Designing a minibinder against holo-[acyl-carrier-protein] synthase

The starting design is a 67-residue minibinder whose five strands lie against strands of its target, the holo-[acyl-carrier-protein] synthase from the TACK group.

Target sequence: MPLRIGVDVLSIERIRMATERRGERFLQRAFTVNEVRECLSSSNPYPCLAGKFAAKEAVYKALQRAPVSGLRWREIEILTEEERPNVKLNGKMAEDSFKKGIGEICVSITHDMRSGTAIAVALAEHPEDRNLGLSIGKRGGVY

Starting binder: LRATATVARDGNILLVKVVVQVDPDAPPRAFYFRIRLDERTIERVDRDAAGDMTPDPDIPVYVWSDR

Structure prediction before any mutation:
């Protein structure tokens, strides 16, 4: 299966500032309740929040989605399972990925405190797109 | 904040180099990841463990530098 890699790097400080200026409104728009609860278990939640958001963006890039009106970052949920980040797609993101035949998605998150950044690398398995007479996802609307 | 990535493949191993520059006047910093395709794992590794980073053009990498 073809492989696609997404990478994202975020400033931890920018996440902290967005959270402090916009409060719960920012968190509710970008994160699930479970994601926020997981990060709040630490005395400093901002590296965790930055890591999860970087992971969401890395996953989105690895999915190779065209810009989609109404993108909701909460639909890419990043939670720790078995001591590593796990990706769960929900809502429209899950529906579109299923229709396109996206296979397994995995992600890794690391932090570099010297630069104050969170770094995420994601891998997504894409289907072979060689069906005769058909082109999957070449345009929106009715096929 | 700018980031770029290159990917090399050696069998079931992918090696990813991410270069991060937090501002134009700062030296760039590099981070290396090893992907084991048979295990579906991604782990951070040191530069010495990353080995030769000859790019593989068949593996698309998507990075946005201003995000």
């Amino acid at each position: 299966m073809p492989l696609r890699i997404g990478v994202d790097v975020l400033s931890i400080e920018r996440i902290r500032m967005a959270t402090e200026r916009r409060g719960e409104r920012f968190l509710q728009r970008a994160f699930t309740v479970n994601e926020v609860r997981e990060c709040l278990s630490s005395s400093n939640p901002y590296p965790c929040l930055a890591g999860k958001f970087a992971a969401k963006e890395a996953v989105y890039k690895a999915l190779q989605r065209a810009p989609v009106s109404g993108l909701r970052w909460r639909e890419i949920e990043i939670l720790t399972e078995e001591e590593r980040p796990n990706v769960k797609l929900n809502g429209k993101m899950a529906e579109d990925s299923f229709k396109k035949g996206i296979g397994e998605i995995c992600v890794s998150i690391t932090h570099d405190m010297r630069s104050g950044t969170a770094i995420a690398v994601a891998l997504a398995e894409h289907p072979e797109d060689r069906n005769l007479g058909l082109s999957i996802g070449k345009r929106g609307g009715v096929y | 904040l700018r980031a770029t990535a290159t990917v090399a493949r050696d069998g079931n191993i992918l090696l990813v180099k991410v270069v991060v520059q937090v501002d134009p006047d700062a030296p760039p910093r590099a981070f290396y990841f090893r992907i084991r395709l048979d295990e579906r794992t991604i782990e951070r590794v040191d530069r010495d463990a990353a080995g030769d980073m000859t790019p593989d053009p068949d593996i698309p990498v998507y990075v946005w530098s201003d995000r």

The binder's fifth strand pairs with the target's backbone at Ile5 and Val7, and nonpolar side chains cover target Ile5, Val7 and Val9. Binder Phe31, Phe33 and Ile42 rest on a patch around target Ile119 and Val121, while binder Arg29, Arg40 and Arg67 form salt bridges.

All structures and outcomes here are computed predictions, judged at the interface, rather than measurements. Each variant is compared with the baseline, the best design so far.

1. What does Arg29Asn/Arg67Tyr do, in the third strand and at the C-terminus? Result: It is predicted to be harmless, and the baseline stays. Asn29 replaces the salt bridge to target Asp112 with a hydrogen bond, and Tyr67 trades the bridge to target Glu57 for packing against Leu10 and Glu57. The new contacts may offset the lost ones.

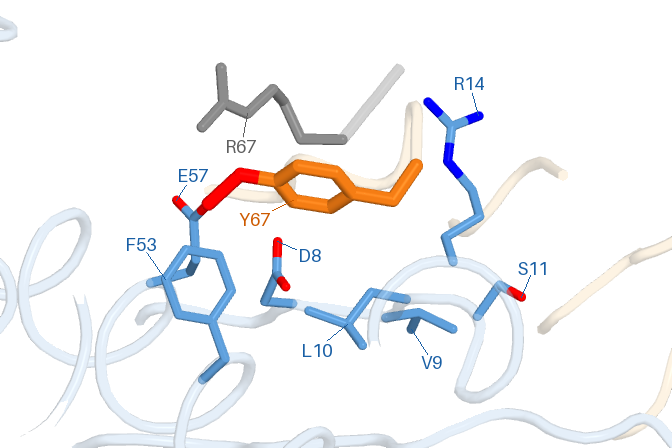
Arg67Tyr near target Leu10 and Glu57, with the old side chain gray, the new one orange and target residues blue. Throughout, dashed lines are the polar contacts of just the one model drawn; the discussion ignores those that don't recur across predictions.

2. How does Ala3Glu/Arg67Met fare? Result: It comes out level in the prediction and is set aside. In the first strand, Glu3 still touches target Val9 but approaches the like charge of Asp8. Met67 has no stable partner, suggesting that the terminal salt bridge is dispensable.

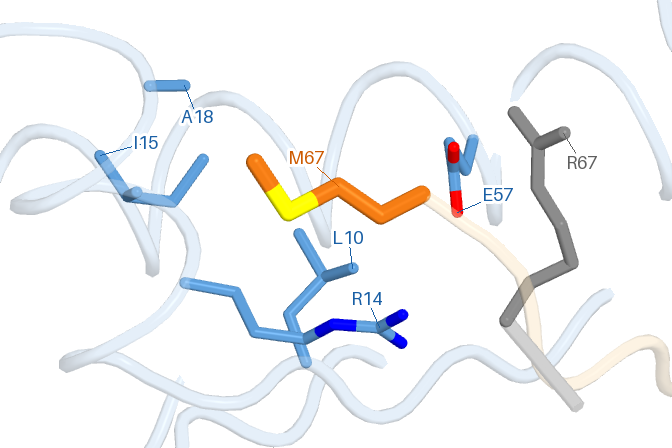
Arg67Met near target Arg14 and Glu57, with the old binder overlaid on the new pose.

3. What follows from Leu14Arg/Pro60Lys, in the second strand and a loop? Result: Predicted binding is about the same, and neither edit is kept. Arg14 leans on target Ile5, which leucine only grazes, while Lys60 loses proline's contact with target Arg4. Gains and losses elsewhere may also balance.

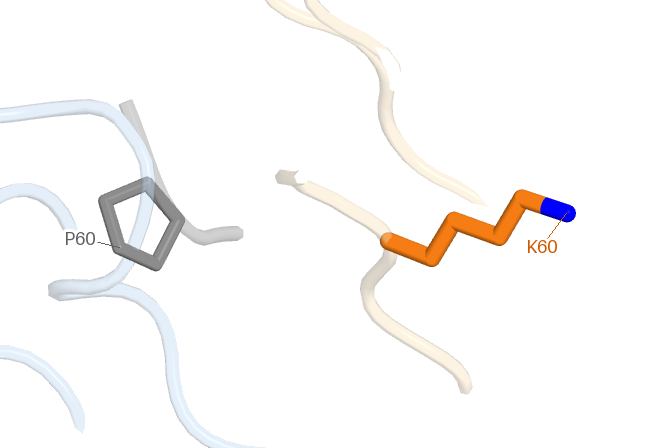
Pro60Lys, with the old binder overlaid on the new pose and no target residue close enough to draw.

4. Does Tyr62Glu, in the fifth strand, change anything? Result: It is predicted to be harmless but is not adopted. Tyrosine pairs with the target backbone at Ile5 and Val7 and contacts Lys61 and Gln64, whereas glutamate merely brushes target Ile136 and Arg139. The contacts do not explain the even outcome.

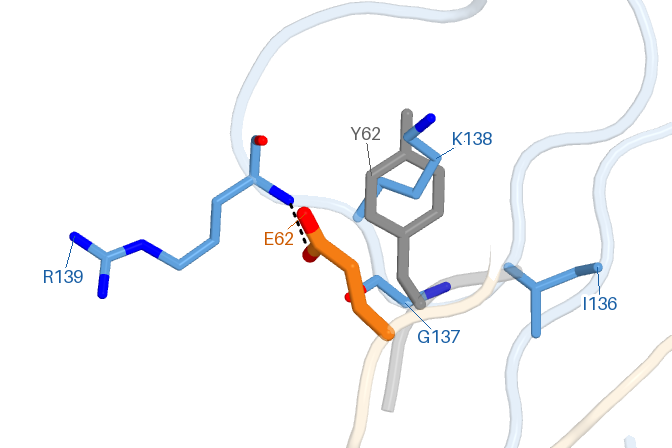
Tyr62Glu near target Ile136 and Arg139, with the old binder overlaid on the new pose.

5. What about Leu1Met/Arg40Lys, at the N-terminus and in the fourth strand? Result: It comes out ahead in the prediction and becomes the baseline. Met1 keeps target Val9 and exchanges Leu10 for Ser11 and Thr117, perhaps thanks to its flexible reach. Lys40 still touches target Glu104 and Glu125 but forms a salt bridge only with Glu125. Neither edit can be credited alone.

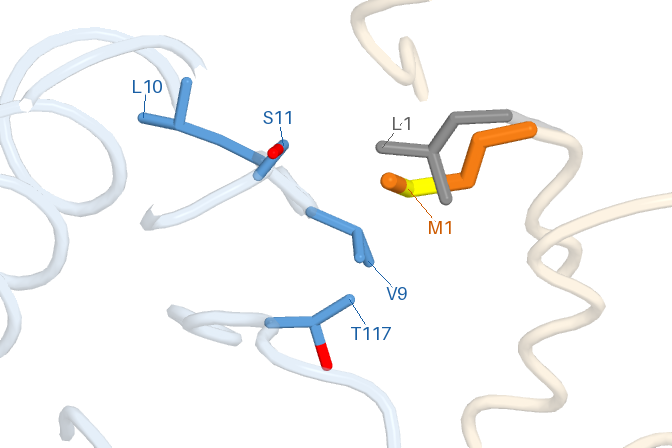
Leu1Met beside target Val9, Leu10, Ser11 and Thr117.

6. What is the effect of Asp66Glu, in the binder's tail? Result: The model sees little difference, so Asp66 stays. Neither residue holds a lasting target contact, and the charge is unchanged.

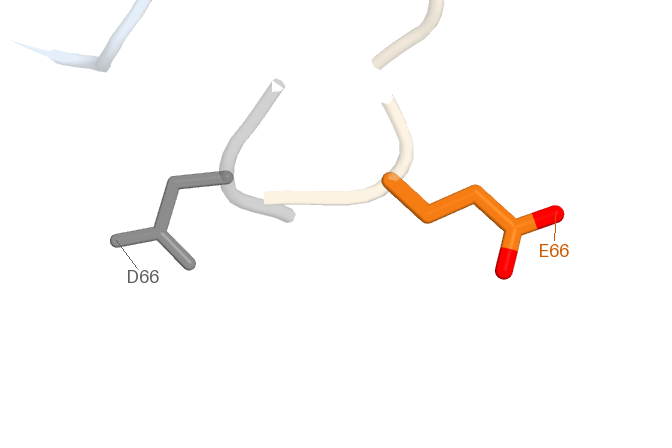
Asp66Glu, with the old binder overlaid on the new pose and no target residue within drawing range.

7. How does Met1Leu/Ser65His compare? Result: It is predicted to weaken binding and is dropped. Leu1 returns to target Leu10, giving up Ser11 and Thr117, and His65 loses serine's faint touch on target Val9. This fits a preference for methionine at the N-terminus, although the fifth-strand histidine could also be responsible.

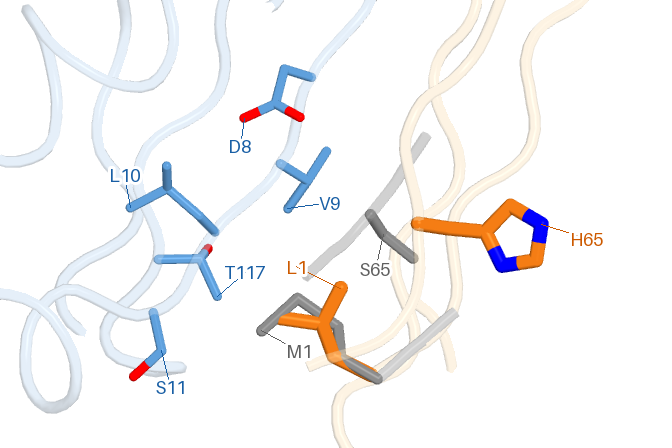
Met1Leu/Ser65His around target Val9, Leu10, Ser11 and Thr117.

8. What happens with Arg67Gln? Result: It ties in the prediction, leaving the baseline in place. Arg67 now makes a backbone hydrogen bond with target Arg14, and glutamine has no persistent contact, so that bond appears to matter little.

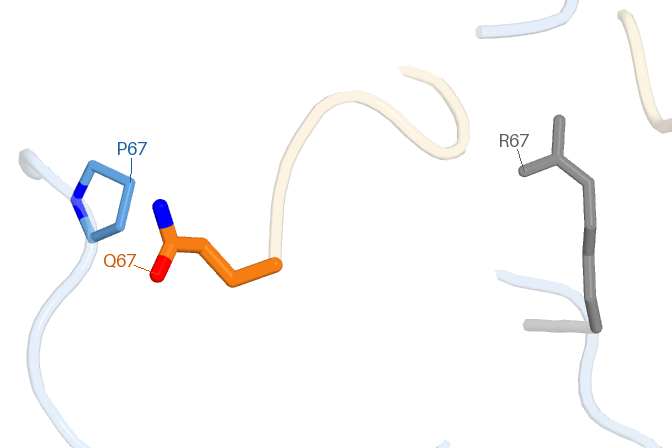
Arg67Gln near target Pro67, with the old binder overlaid on the new pose.

9. Where does Val18Ala/Pro60Ala land? Result: It comes out behind in the prediction and is discarded. In the second strand, the smaller Ala18 scarcely reaches target Val7, which valine covers. Ala60 keeps the backbone bond to target Ile5 but loses Arg4. Reduced packing at either site could explain the decline.

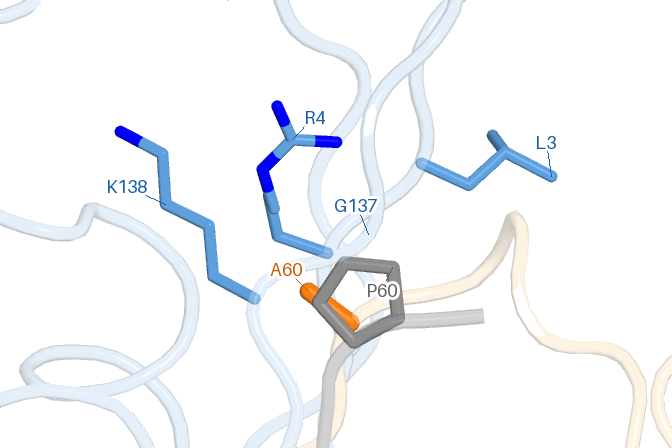
Pro60Ala beside target Leu3 and Arg4.

10. Does Ser65Ala make a difference? Result: It is predicted to be harmless, and Ser65 is retained. Both side chains only skim target Val9. Binder Trp64 gains a backbone hydrogen bond to that valine, without evident benefit.

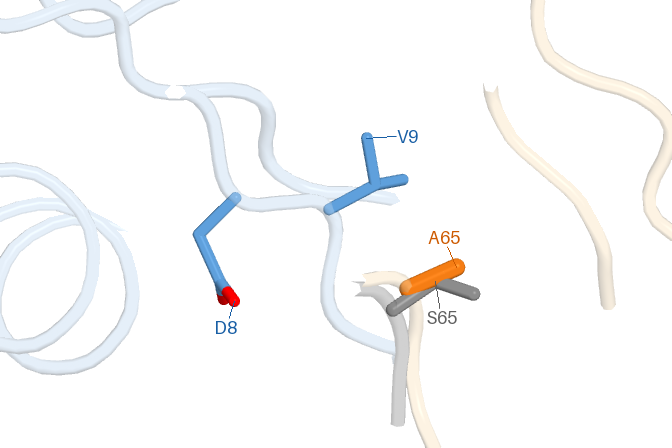
Ser65Ala beside target Asp8 and Val9.

11. What does Phe33Leu/Pro60Ser do? Result: It is far less likely to bind, by the model, and is rejected. In the baseline, the third-strand Phe33 covers target Thr110, Ile119 and Val121, while Pro60 meets target Arg4 and Ile5. The variant cannot be placed reliably, so its contacts are unknown. Losing the aromatic ring is a plausible but unproven cause.

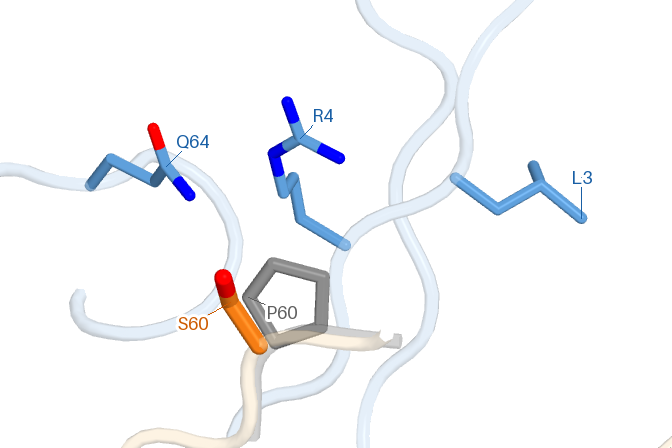
Pro60Ser with target Leu3, Arg4 and Gln64.

12. How does Arg29Trp fare? Result: It is predicted to be harmful, so arginine stays. Tryptophan lies against target Arg114 and removes a pairing of like charges, but forfeits the salt bridge to target Asp112. The bridge seems to be worth more.

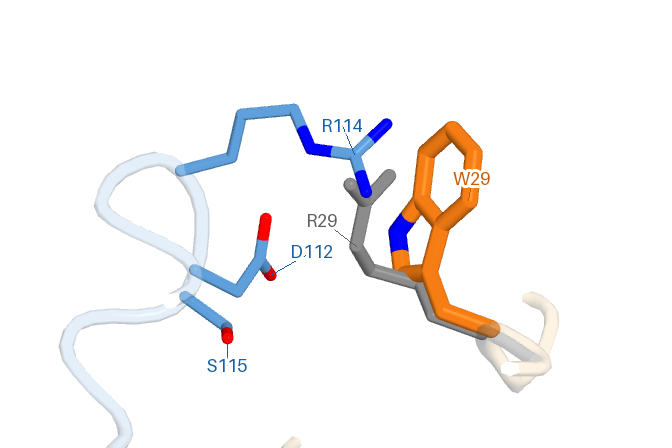
Arg29Trp beside target Asp112, Arg114 and Ser115.

13. What comes of Leu14Met/Arg29Ile? Result: It is expected to be a weaker binder and is not kept. Position 14 remains marginal, and Ile29 only grazes target Asp112 and Ser115. Together with the asparagine and tryptophan variants, this suggests that target Asp112 favors a polar partner.

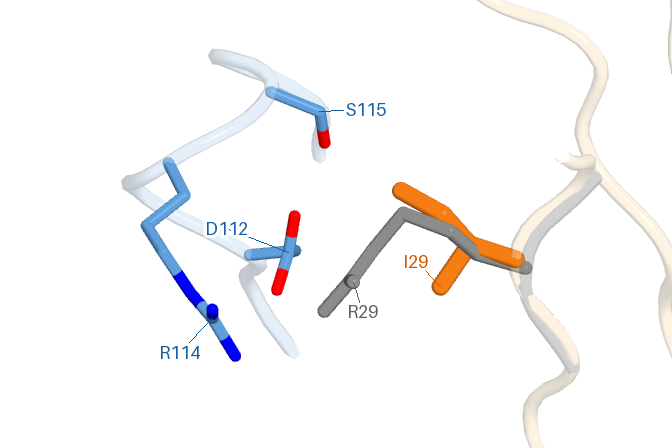
Arg29Ile beside target Asp112, Arg114 and Ser115.

14. What is the outcome of Ile42Thr/Tyr62Glu? Result: It is predicted to weaken binding greatly and is dropped. From the fourth strand, Ile42 nestles among target Cys106, Val107, Ser108, Val121 and Ala122, and the smaller, polar threonine holds none of them. Glu62 loses target Arg4 but keeps its backbone pairing. Since Tyr62Glu alone is tolerated in the starting design, Ile42Thr is the likelier cause.

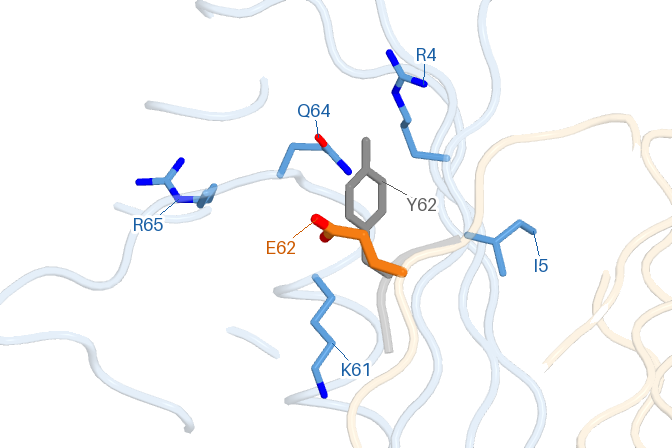
Tyr62Glu near target Arg4, Ile5, Lys61 and Gln64.

15. How does Phe33Met compare? Result: It comes out behind in the prediction, and Phe33 stays. Methionine keeps target Thr110 and Val121 but misses Ile119. A broad, rigid ring apparently covers this patch better than a slender chain.

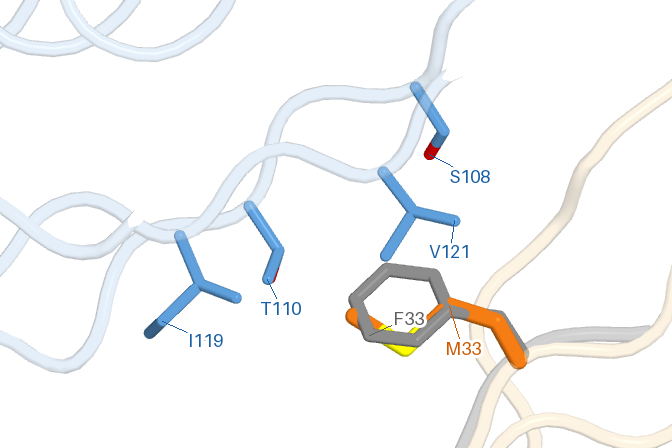
Phe33Met among target Ser108, Thr110, Ile119 and Val121.

16. What about Val7Ile/Tyr62Val, in the binder's first and fifth strands? Result: It is predicted to be harmful and is discarded. Ile7 makes less contact with target Ile5 than valine does. Val62 loses the backbone pairing with target Ile5 and Val7, and binder Pro60, Val61 and Val63 also lose contacts there. The fifth strand seems to loosen, though either edit could be the cause.

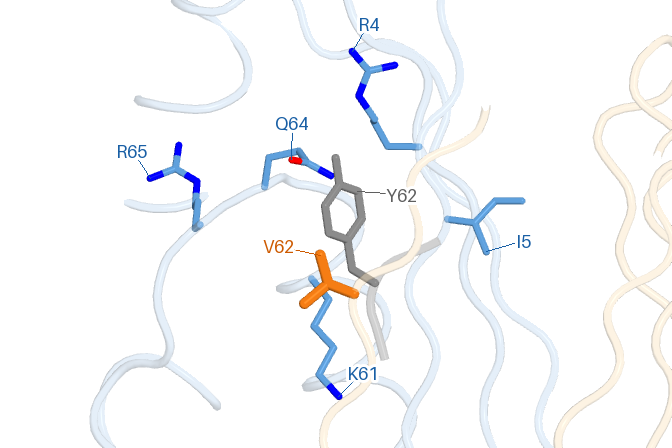
Tyr62Val near target Arg4, Ile5, Lys61 and Gln64.

17. What does Trp64Gly do in the fifth strand? Result: It is predicted to strengthen binding and becomes the baseline. Glycine gives up tryptophan's contacts with target Lys61, keeps the backbone bond to Val7 and adds one to Val9. Removing bulk may let the strands settle together. The Val9 bond also appears with the neutral Ser65Ala, so it is probably not the whole explanation.

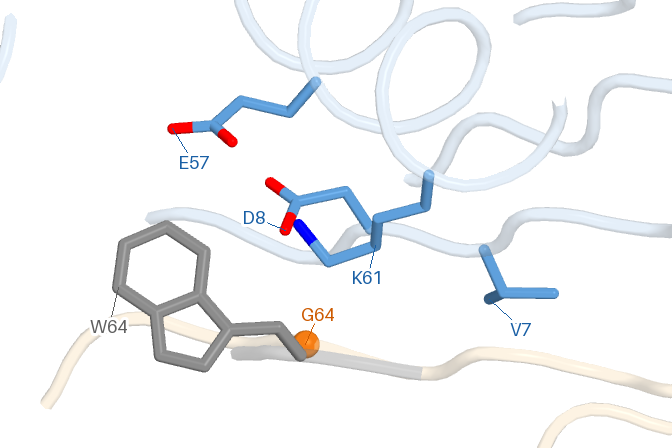
Trp64Gly beside target Val7, Asp8, Glu57 and Lys61.

18. What follows from Arg67Phe? Result: Predicted binding hardly changes, and the baseline stands. Arginine only brushes target Arg14, whereas phenylalanine meets target Ile15, Ala18, Phe26 and Phe53. Why this nonpolar packing brings no gain is unclear from the contacts.

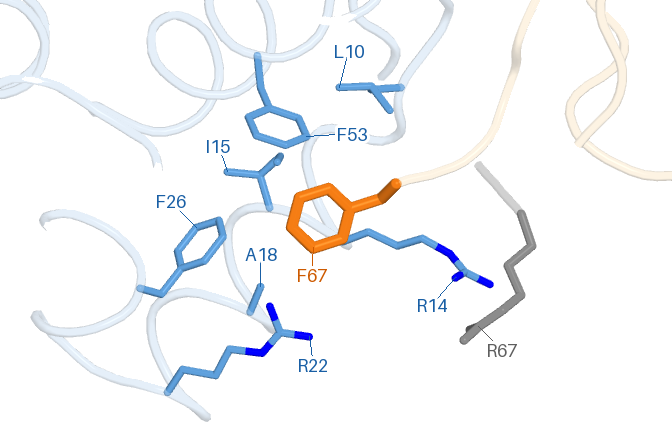
Arg67Phe near target Ile15, Ala18, Phe26 and Phe53, with the old binder overlaid on the new pose.

19. How does Phe31Leu/Tyr62Gly fare? Result: It is less likely to bind, by the model, and is not kept. In the third strand, Phe31 rests against target Asp112 and Ile119, but leucine only skims Thr110 and Ile119. Gly62 preserves backbone pairing while losing target Lys61 and Gln64. Either missing ring could account for the decline.

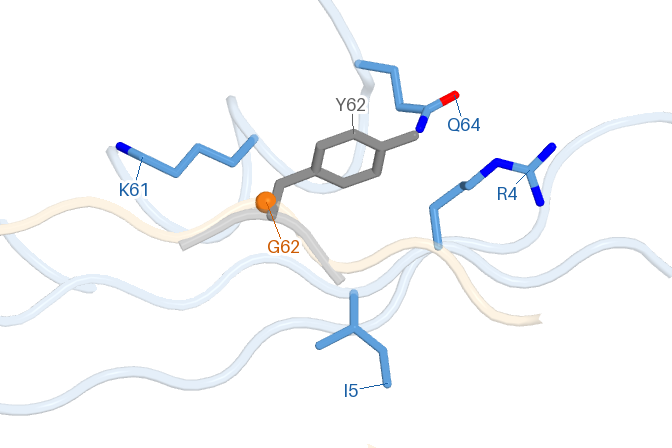
Tyr62Gly near target Arg4, Ile5, Lys61 and Gln64.

The best design overall carries Leu1Met/Arg40Lys/Trp64Gly. It comes out far ahead of the start in the prediction, with a confidently modelled interface.

Final binder: MRATATVARDGNILLVKVVVQVDPDAPPRAFYFRIRLDEKTIERVDRDAAGDMTPDPDIPVYVGSDR

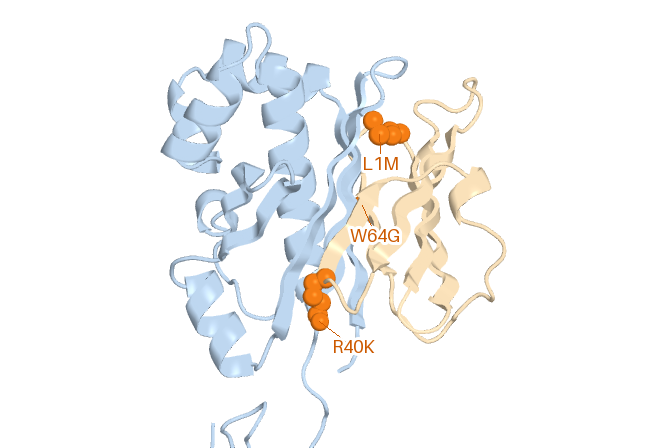
The final complex, with the target pale blue, the binder pale orange and side chains that differ from the start as orange spheres.

Against this target, the predictions favor backbone pairing backed by close nonpolar packing. Binder positions 60, 62 and 64 hydrogen-bond along target Ile5, Val7 and Val9, with glycine preferred to tryptophan at 64. The patch around target Val121 favors phenylalanine at binder position 33 and probably a bulky aliphatic residue such as isoleucine at 42. Paired edits give more tentative support to binder Met1, Val18, Phe31 and Lys40. Position 29 does best with a side chain able to form a salt bridge or hydrogen bond with target Asp112, while position 67 accepts varied chemistry.

The predictions argue against shrinking the side chains that cover the nonpolar patch, placing a hydrophobic residue at position 29, and combining edits that loosen the fifth strand.